# Antibody Fv variants against ubiquitin-conjugating enzyme E2 2

A tryptophan near the end of the C-terminal helix is the landmark of this site on the target, ubiquitin-conjugating enzyme E2 2. Charged side chains line the same helix, and beside it lie a loop and a patch of beta sheet.

Target sequence: MLFCCRNAVIIGPADTPFEDGTFRLVMHFEEQYPNKPPGVKFISQMFHPNVYGTGELCLDILQNRWSPTYDVAAILTSIQSLLNDPNTSSPANVEASNLYKDNRREYTKRVRETVEKSWDD

Starting Fv: VH: EVQLVQSGAEVKKPGSSVKVSCKASGYTFSKAKIHWVRQAPGQGLEWIGEIWILYNIIKYNQKFKDRATLTVDKSTSTAYMELSSLRSEDTAVYYCARYYLDRSIPGLAVWGQGTLVTVSS VL: DIQMTQSPSSVSASVGDRVTITCKASQSIYYGFAWYQQKPGKSPKLLIYKFSNSHSGVPSRFSDSGSGTDFTLTISSLQPEDFATYFCQQLSGGSSTFGGGTKVEIK

A model of the two together, with the target as the first chain:
Amino acid sequence: MLFCCRNAVIIGPADTPFEDGTFRLVMHFEEQYPNKPPGVKFISQMFHPNVYGTGELCLDILQNRWSPTYDVAAILTSIQSLLNDPNTSSPANVEASNLYKDNRREYTKRVRETVEKSWDD
Amino acid sequence: EVQLVQSGAEVKKPGSSVKVSCKASGYTFSKAKIHWVRQAPGQGLEWIGEIWILYNIIKYNQKFKDRATLTVDKSTSTAYMELSSLRSEDTAVYYCARYYLDRSIPGLAVWGQGTLVTVSS
Amino acid sequence: DIQMTQSPSSVSASVGDRVTITCKASQSIYYGFAWYQQKPGKSPKLLIYKFSNSHSGVPSRFSDSGSGTDFTLTISSLQPEDFATYFCQQLSGGSSTFGGGTKVEIK
């Protein structure tokens, strides 16, 4: 049962392929929040090793490393850090993970396409 | 068509301030980044800073950080650059320019016609 | 800040000549790079924005190449309207910088 939804925008960090992207996401806070993490889903198109095609993201602080003391700002900061430092060990997007590891030029090109699309949202 | 029309030439004394305007037309002003660039007589281009209007994110060249102020008036679709504590070496043509942040607008950048600021005693 | 070193500072050339202009960055640039043309008394005009493979509206005689720290602009066959000053620009990170410019003059 969802009690609250919040919209947020992540501005892509400087010195990353995501720079100046305006990536929209929705946070879904359930009755058990803050004892359970919110659900987080990107509405903007993403190309990142830890973001599923559905827009859902795989981030440890939203799963097994959640703490009830994390606020919205902490969650958003962790998401920005993930954009710069993908986890390729168990990817949500295998194509993005493979390009990140094996062909950074093509990875960057694909990410920049999503940055440009984010400006049209 | 996107156009940037700047205010007229100004003659200023050392120690004073100048405020150059840049009026945008043709497309949604709030989605743009507006860059400010100057060019001293016979010299190259020097970046002053940028303002991302929608998010009010402002970046400055460190050289100008303490003297330049970038602002916008959304109601008139006008960007402003104010430079204080003027010196003779601030004599230049000052340009505003728009960079890609909206894929629906043709062209890669649009420049204003330039504003000559002359600083003399 | 990333410094941009542009060379040559000027070149004398004739119509039909091949002209090559280079920019070197103090740090690697992976995106956010552009070339501009400026004629006397006019605002700069964007020629090429590096992160796209298309050069909409730019004559085919203009091409760019390079990556990392080394970038070139080539005019394969110079035309009368190409006599101008050319600038490179990096737009990465928290700031932007221009190269010093290259004036292409009639020989």

Structures and outcomes are computed, not measured: each replacement's effect is inferred from how a model rates the predicted interface. Binder residues carry the label HC (heavy chain) or LC (light chain), and unlabelled residues belong to the target. Numbering is sequential along each chain and follows no antibody scheme. Each trial is made from, and compared with, the parent sequence, meaning the best design up to that point.

## The sheet patch and the end of the helix

Trial 1 is HC Trp52Asn, at a CDR-H2 position whose indole rests against target Ile11, Asp20 and Thr22. The variant ranks far lower than the parent sequence. The prediction cannot place it on the target reliably, so there are no new contacts to read. A small, polar asparagine probably cannot cover the stretch of sheet that the broad ring buries.

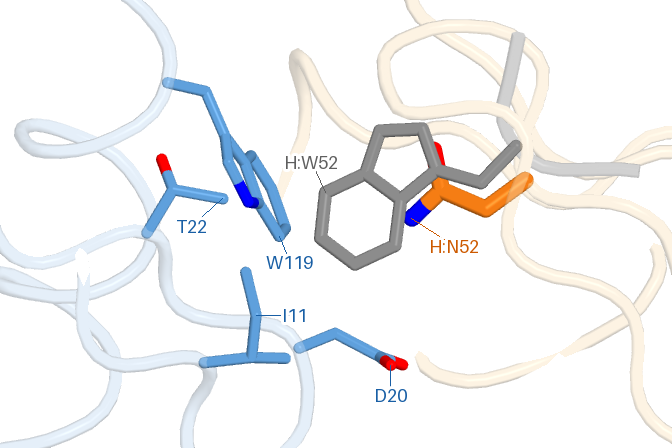
HC Trp52Asn, with the old side chain in gray, the new one in orange, and target Ile11, Asp20, Thr22 and Trp119 in blue. The close-ups each come from a single predicted structure, whose polar contacts are dashed; the discussion ignores those that don't recur across predictions.

Trial 2 combines HC Leu101Thr + HC Arg103Ser in CDR-H3. The leucine lies against target Trp119, while the arginine runs along Glu116 and Lys117 and forms a salt bridge with Asp120. Predicted affinity falls, and the bound arrangement becomes uncertain. Less nonpolar surface against the tryptophan and the loss of a charge pair are both plausible causes, which this trial cannot separate.

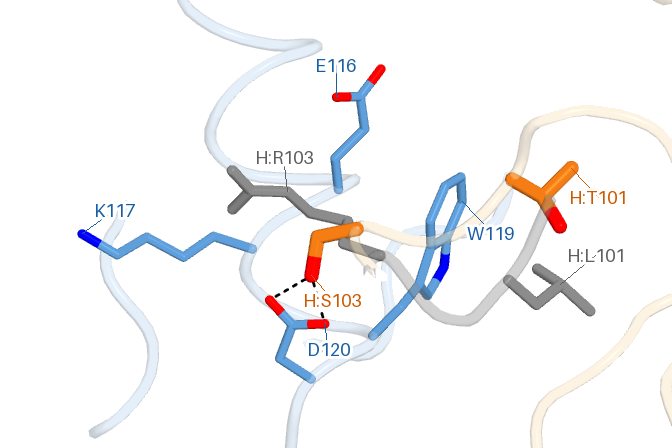
HC Leu101Thr + HC Arg103Ser beside target Glu116, Lys117, Trp119 and Asp120.

## In and around the Glu19 and Asp20 patch

In trial 3, the replacements are LC Asn53Gln + LC Ser92Asp. The CDR-L2 asparagine has no consistent partner on the target, and the CDR-L3 serine only grazes Glu19. The pair is computed to be strongly unfavorable, with no dependable model of the complex. Repulsion between the new aspartate and Glu19 is a reasonable guess, although the glutamine may also contribute.

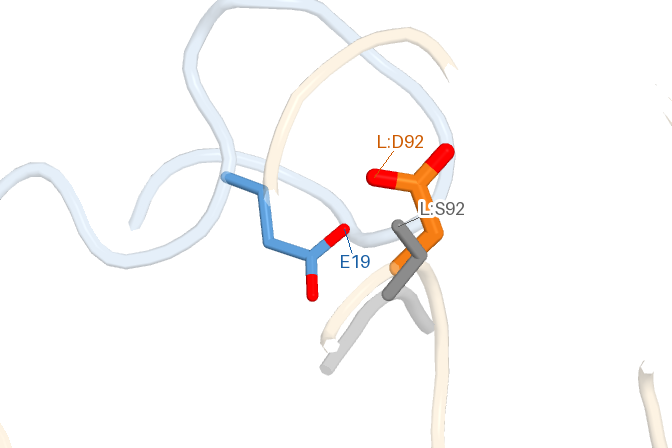
LC Ser92Asp next to target Glu19.

Trial 4, HC Tyr100Arg, alters a CDR-H3 residue that makes no lasting contact with the target. The ranking is essentially unchanged, and the parent sequence is kept. The arginine finds no partner either, which may be why such a different side chain is tolerated.

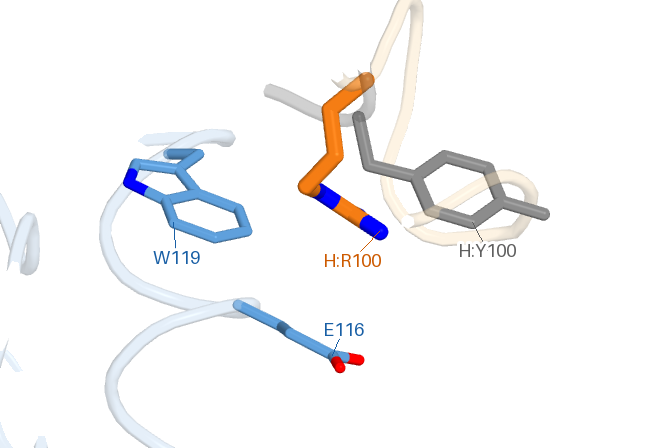
HC Tyr100Arg, drawn with target Glu116 and Trp119.

Trial 5 makes the replacement HC Lys33His in CDR-H1, where the lysine forms a salt bridge with target Asp20. This variant is predicted to bind much more weakly, and its position on the target is unresolved. Histidine is shorter than lysine and mostly uncharged at neutral pH, so it likely lacks both the reach and the charge to pair with the aspartate.

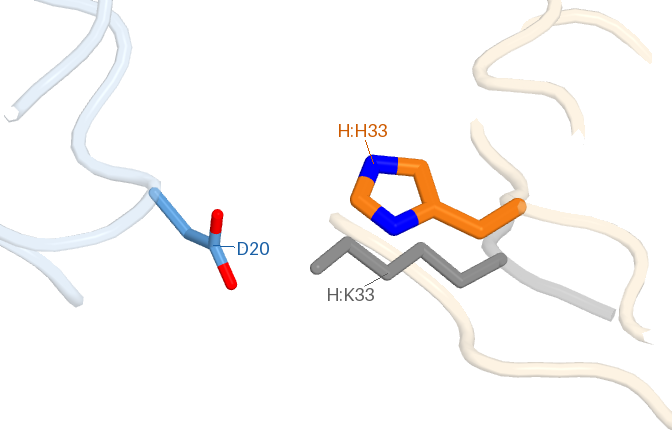
HC Lys33His and target Asp20.

Trial 6 joins HC Tyr55Val + LC Gly93Asp. The CDR-H2 tyrosine covers target Val9, Ile11 and Thr22, and the backbone of the CDR-L3 glycine hydrogen-bonds to Glu19. The combination underperforms in silico and yields no trustworthy bound structure. Valine offers the sheet less surface, and aspartate would put a negative charge beside Glu19 while restricting the backbone. Either replacement could be responsible.

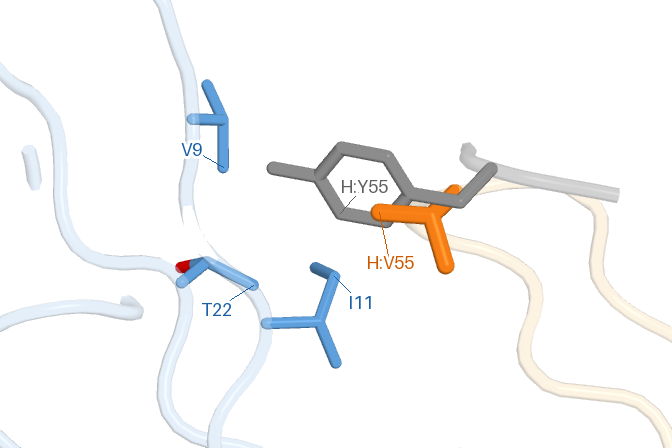
HC Tyr55Val over target Val9, Ile11 and Thr22.

## CDR-L1 and CDR-H2 beside the charged surfaces

Trial 7 is LC Tyr30Glu, at a CDR-L1 position that just brushes target Thr108. Predicted affinity rises, and the variant becomes the parent sequence. The glutamate forms a salt bridge with Arg105. This part of the helix carries both Arg105 and Arg112, so an acid probably suits it better than a loosely engaged ring.

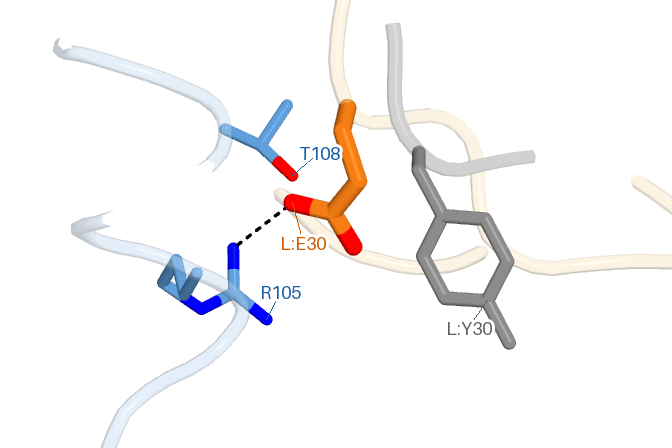
LC Tyr30Glu alongside target Arg105 and Thr108.

Trial 8, HC Lys59Gly, concerns a CDR-H2 lysine that in the current parent sequence forms salt bridges with target Glu19 and Asp20. It ranks far lower. The glycine makes no regular contact, and the Fv shifts on the target. The likely cause is the loss of positive charge at the acidic patch, though glycine may also loosen the local backbone.

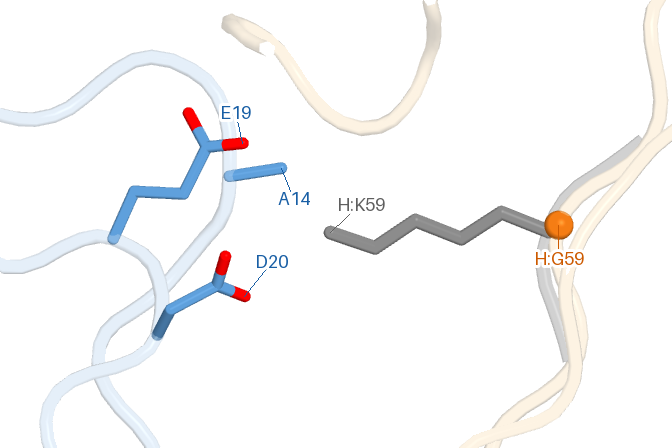
HC Lys59Gly with target Ala14, Glu19 and Asp20.

## The HC rim and the sheet

Trial 9 introduces HC Leu54Glu in CDR-H2, where the leucine does not consistently touch the target. The variant outperforms the parent sequence in silico and is carried forward, so the parent now holds LC Tyr30Glu + HC Leu54Glu. The glutamate makes no stable contact either, and the contacts do not explain the gain.

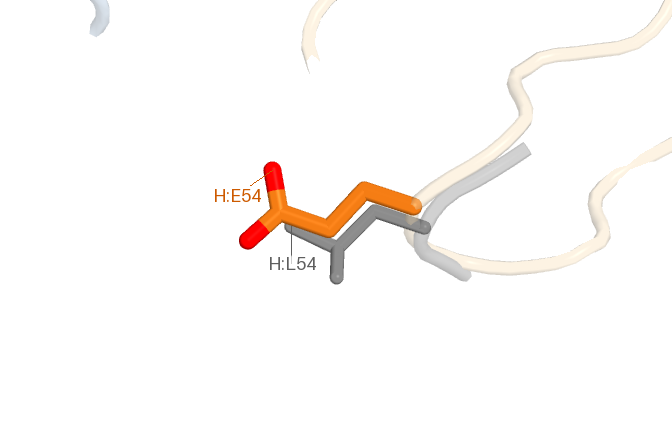
HC Leu54Glu, with no target residue near enough to draw.

In trial 10, HC Ala32Ser changes a CDR-H1 residue with no regular partner on the target. Predicted affinity stays about level, and the replacement is not kept. The serine is likewise unengaged. Elsewhere, HC Glu50 comes close to the similarly charged target Asp20, with no evident net cost.

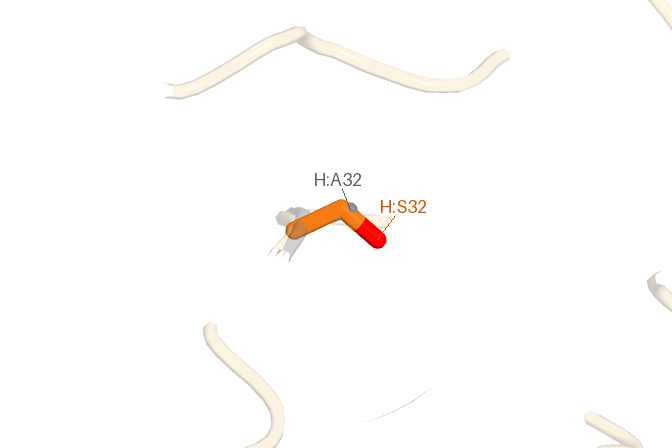
HC Ala32Ser, with no target residue within drawing range.

Trial 11 is HC Tyr55Lys, which replaces the ring lying across target Val9, Ile11 and Thr22. Predicted affinity falls sharply, and the Fv has no reliable placement. Lysine is long but narrow and charged, a poor match for this largely nonpolar patch. A preference for a broad, flat side chain would fit both this result and the valine variant in trial 6.

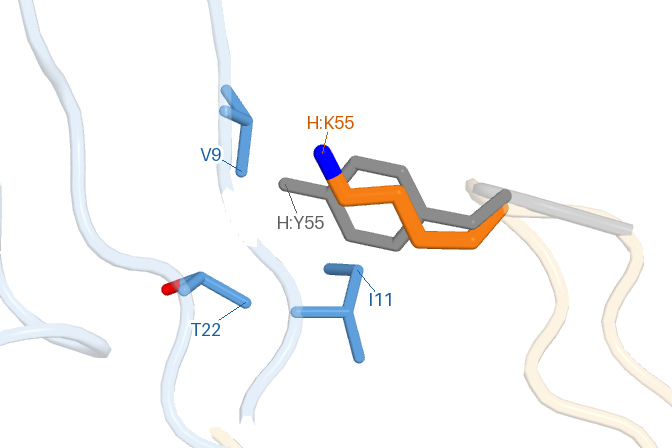
HC Tyr55Lys laid onto the earlier design's pose, with target Val9, Ile11 and Thr22.

## The helix face and the adjoining loop

Trial 12 pairs HC Leu101Arg + LC Tyr31Asp. The leucine sits against target Trp119. The CDR-L1 tyrosine hydrogen-bonds to Glu19 and the backbone of Thr16, and leans on Glu19 and Arg112. The variant underperforms by a wide margin in silico, leaving no convincing complex to inspect. Aspartate would remove the ring and bring an acid toward Glu19, while arginine, like threonine earlier, makes a nonpolar contact more polar. How the loss divides between them is unknown.

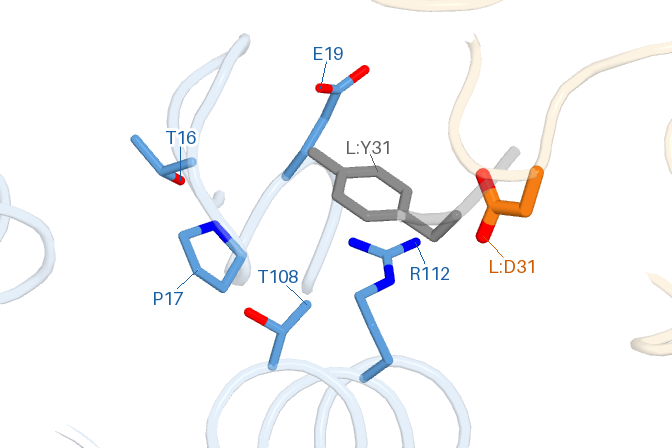
LC Tyr31Asp among target Thr16, Pro17, Glu19, Thr108 and Arg112.

Trial 13 consists of HC Tyr99Leu + LC Lys50Tyr. The CDR-H3 tyrosine has only a glancing contact with target Trp119, and the CDR-L2 lysine lies against Glu116 in a salt bridge. Together the replacements are computed to be highly unfavorable. Neither new side chain holds a contact, and the Fv moves, with LC Phe51 now against Arg105 and HC Glu50 near Asp20. The lost charge pair is a plausible cause, but the leucine could also disturb CDR-H3.

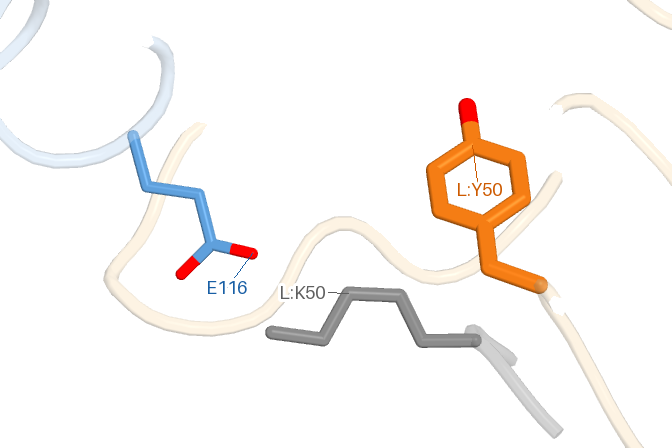
LC Lys50Tyr beside target Glu116.

Trial 14 is the single replacement LC Tyr31Val, at the tyrosine that links target Thr16 and Glu19 in the loop with Arg112 on the helix. The variant is predicted to bind more weakly. Valine still touches Arg112 but makes no hydrogen bonds to the loop. Glu19 also loses its salt bridge with HC Lys59 and its hydrogen bond from the backbone of LC Gly94. This suggests that the tyrosine helps position Glu19 for other partners, a role that the short aspartate of trial 12 would be unlikely to fill either.

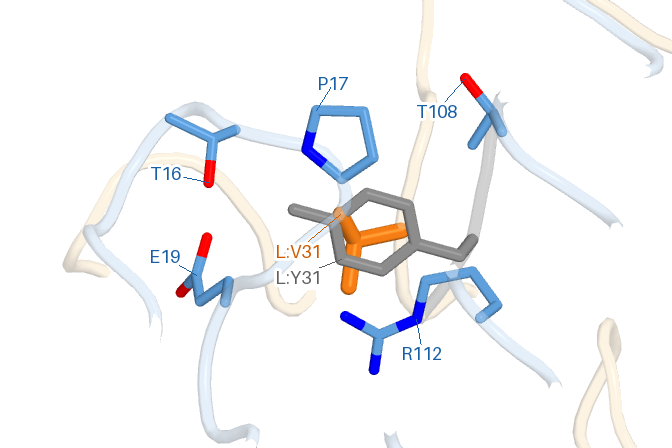
LC Tyr31Val with target Thr16, Pro17, Glu19, Thr108 and Arg112.

Trial 15 brings together HC Asp102Ser + LC Glu30Asp. The CDR-H3 aspartate sits close to another acid, target Asp120, and in this parent sequence the CDR-L1 glutamate only skims Arg105 and Thr108. The variant ranks higher and becomes the parent sequence. HC Ser102 hydrogen-bonds to Asp120, while LC Asp30 forms a salt bridge with Arg105 and rests on Thr108. In addition, HC Lys31 hydrogen-bonds to the backbone of Trp119 and HC Tyr99 settles against that residue, although HC Glu50 approaches Asp20. Trading repulsion for a hydrogen bond may help, as may a better fit of the shorter acid, but neither replacement is tested alone.

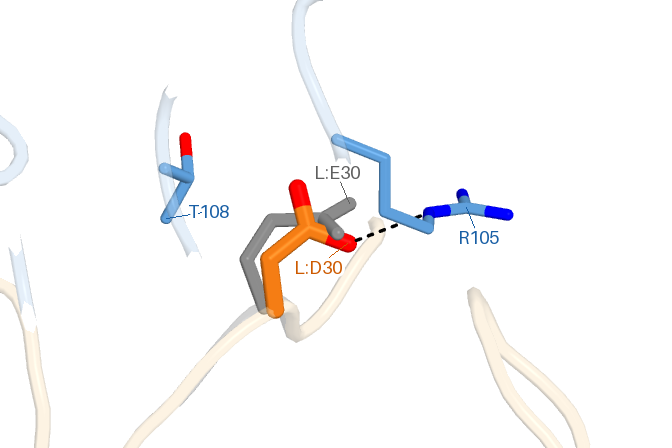
LC Glu30Asp next to target Arg105 and Thr108.

## The whole interface

The best design overall comes from trial 15. It differs from the start by HC Leu54Glu + HC Asp102Ser + LC Tyr30Asp and is predicted to bind much more tightly. Its interface is modelled with confidence and also includes a hydrogen bond between LC Ser28 and target Arg105.

Final Fv: VH: EVQLVQSGAEVKKPGSSVKVSCKASGYTFSKAKIHWVRQAPGQGLEWIGEIWIEYNIIKYNQKFKDRATLTVDKSTSTAYMELSSLRSEDTAVYYCARYYLSRSIPGLAVWGQGTLVTVSS VL: DIQMTQSPSSVSASVGDRVTITCKASQSIDYGFAWYQQKPGKSPKLLIYKFSNSHSGVPSRFSDSGSGTDFTLTISSLQPEDFATYFCQQLSGGSSTFGGGTKVEIK

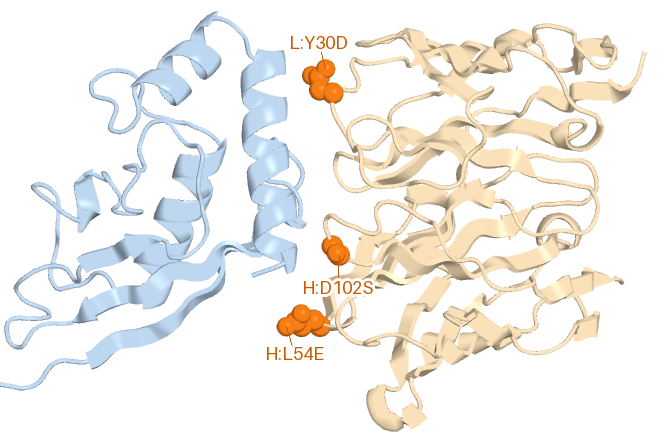
The final complex, with the target in pale blue, the binder in pale orange and the side chains that differ from the start as orange spheres.

## What the predictions favor

On the sheet around target Ile11 and Thr22, the predictions favor broad aromatic side chains, HC Trp52 and HC Tyr55, with HC Ile57 alongside. At Glu19 and Asp20 they favor long, positive partners, HC Lys33 and HC Lys59, together with the ring and hydroxyl of LC Tyr31. The aromatics and lysines have the clearest support, since a single replacement at each ranks lower. The backbones of LC Gly93 and LC Gly94 complete the hydrogen bonding around Glu19.

Along the helix, the favored chemistry follows the target's charge. An acid at LC position 30 faces Arg105, LC Lys50 pairs with Glu116 in an earlier parent sequence, and HC Arg103 and a small, neutral HC Ser102 meet Asp120. HC Tyr99 and HC Leu101 supply nonpolar surface for Trp119. Apart from the acid at LC position 30, these helix preferences rest on paired replacements and are less certain. HC Glu54 is also favored, for no reason visible in the contacts.

The predictions argue against small or charged substitutes for the aromatics on the sheet, against removing the lysines that face the acidic patch, and against shortening LC Tyr31. More tentatively, they disfavor placing additional acids next to target Glu19 or Asp120.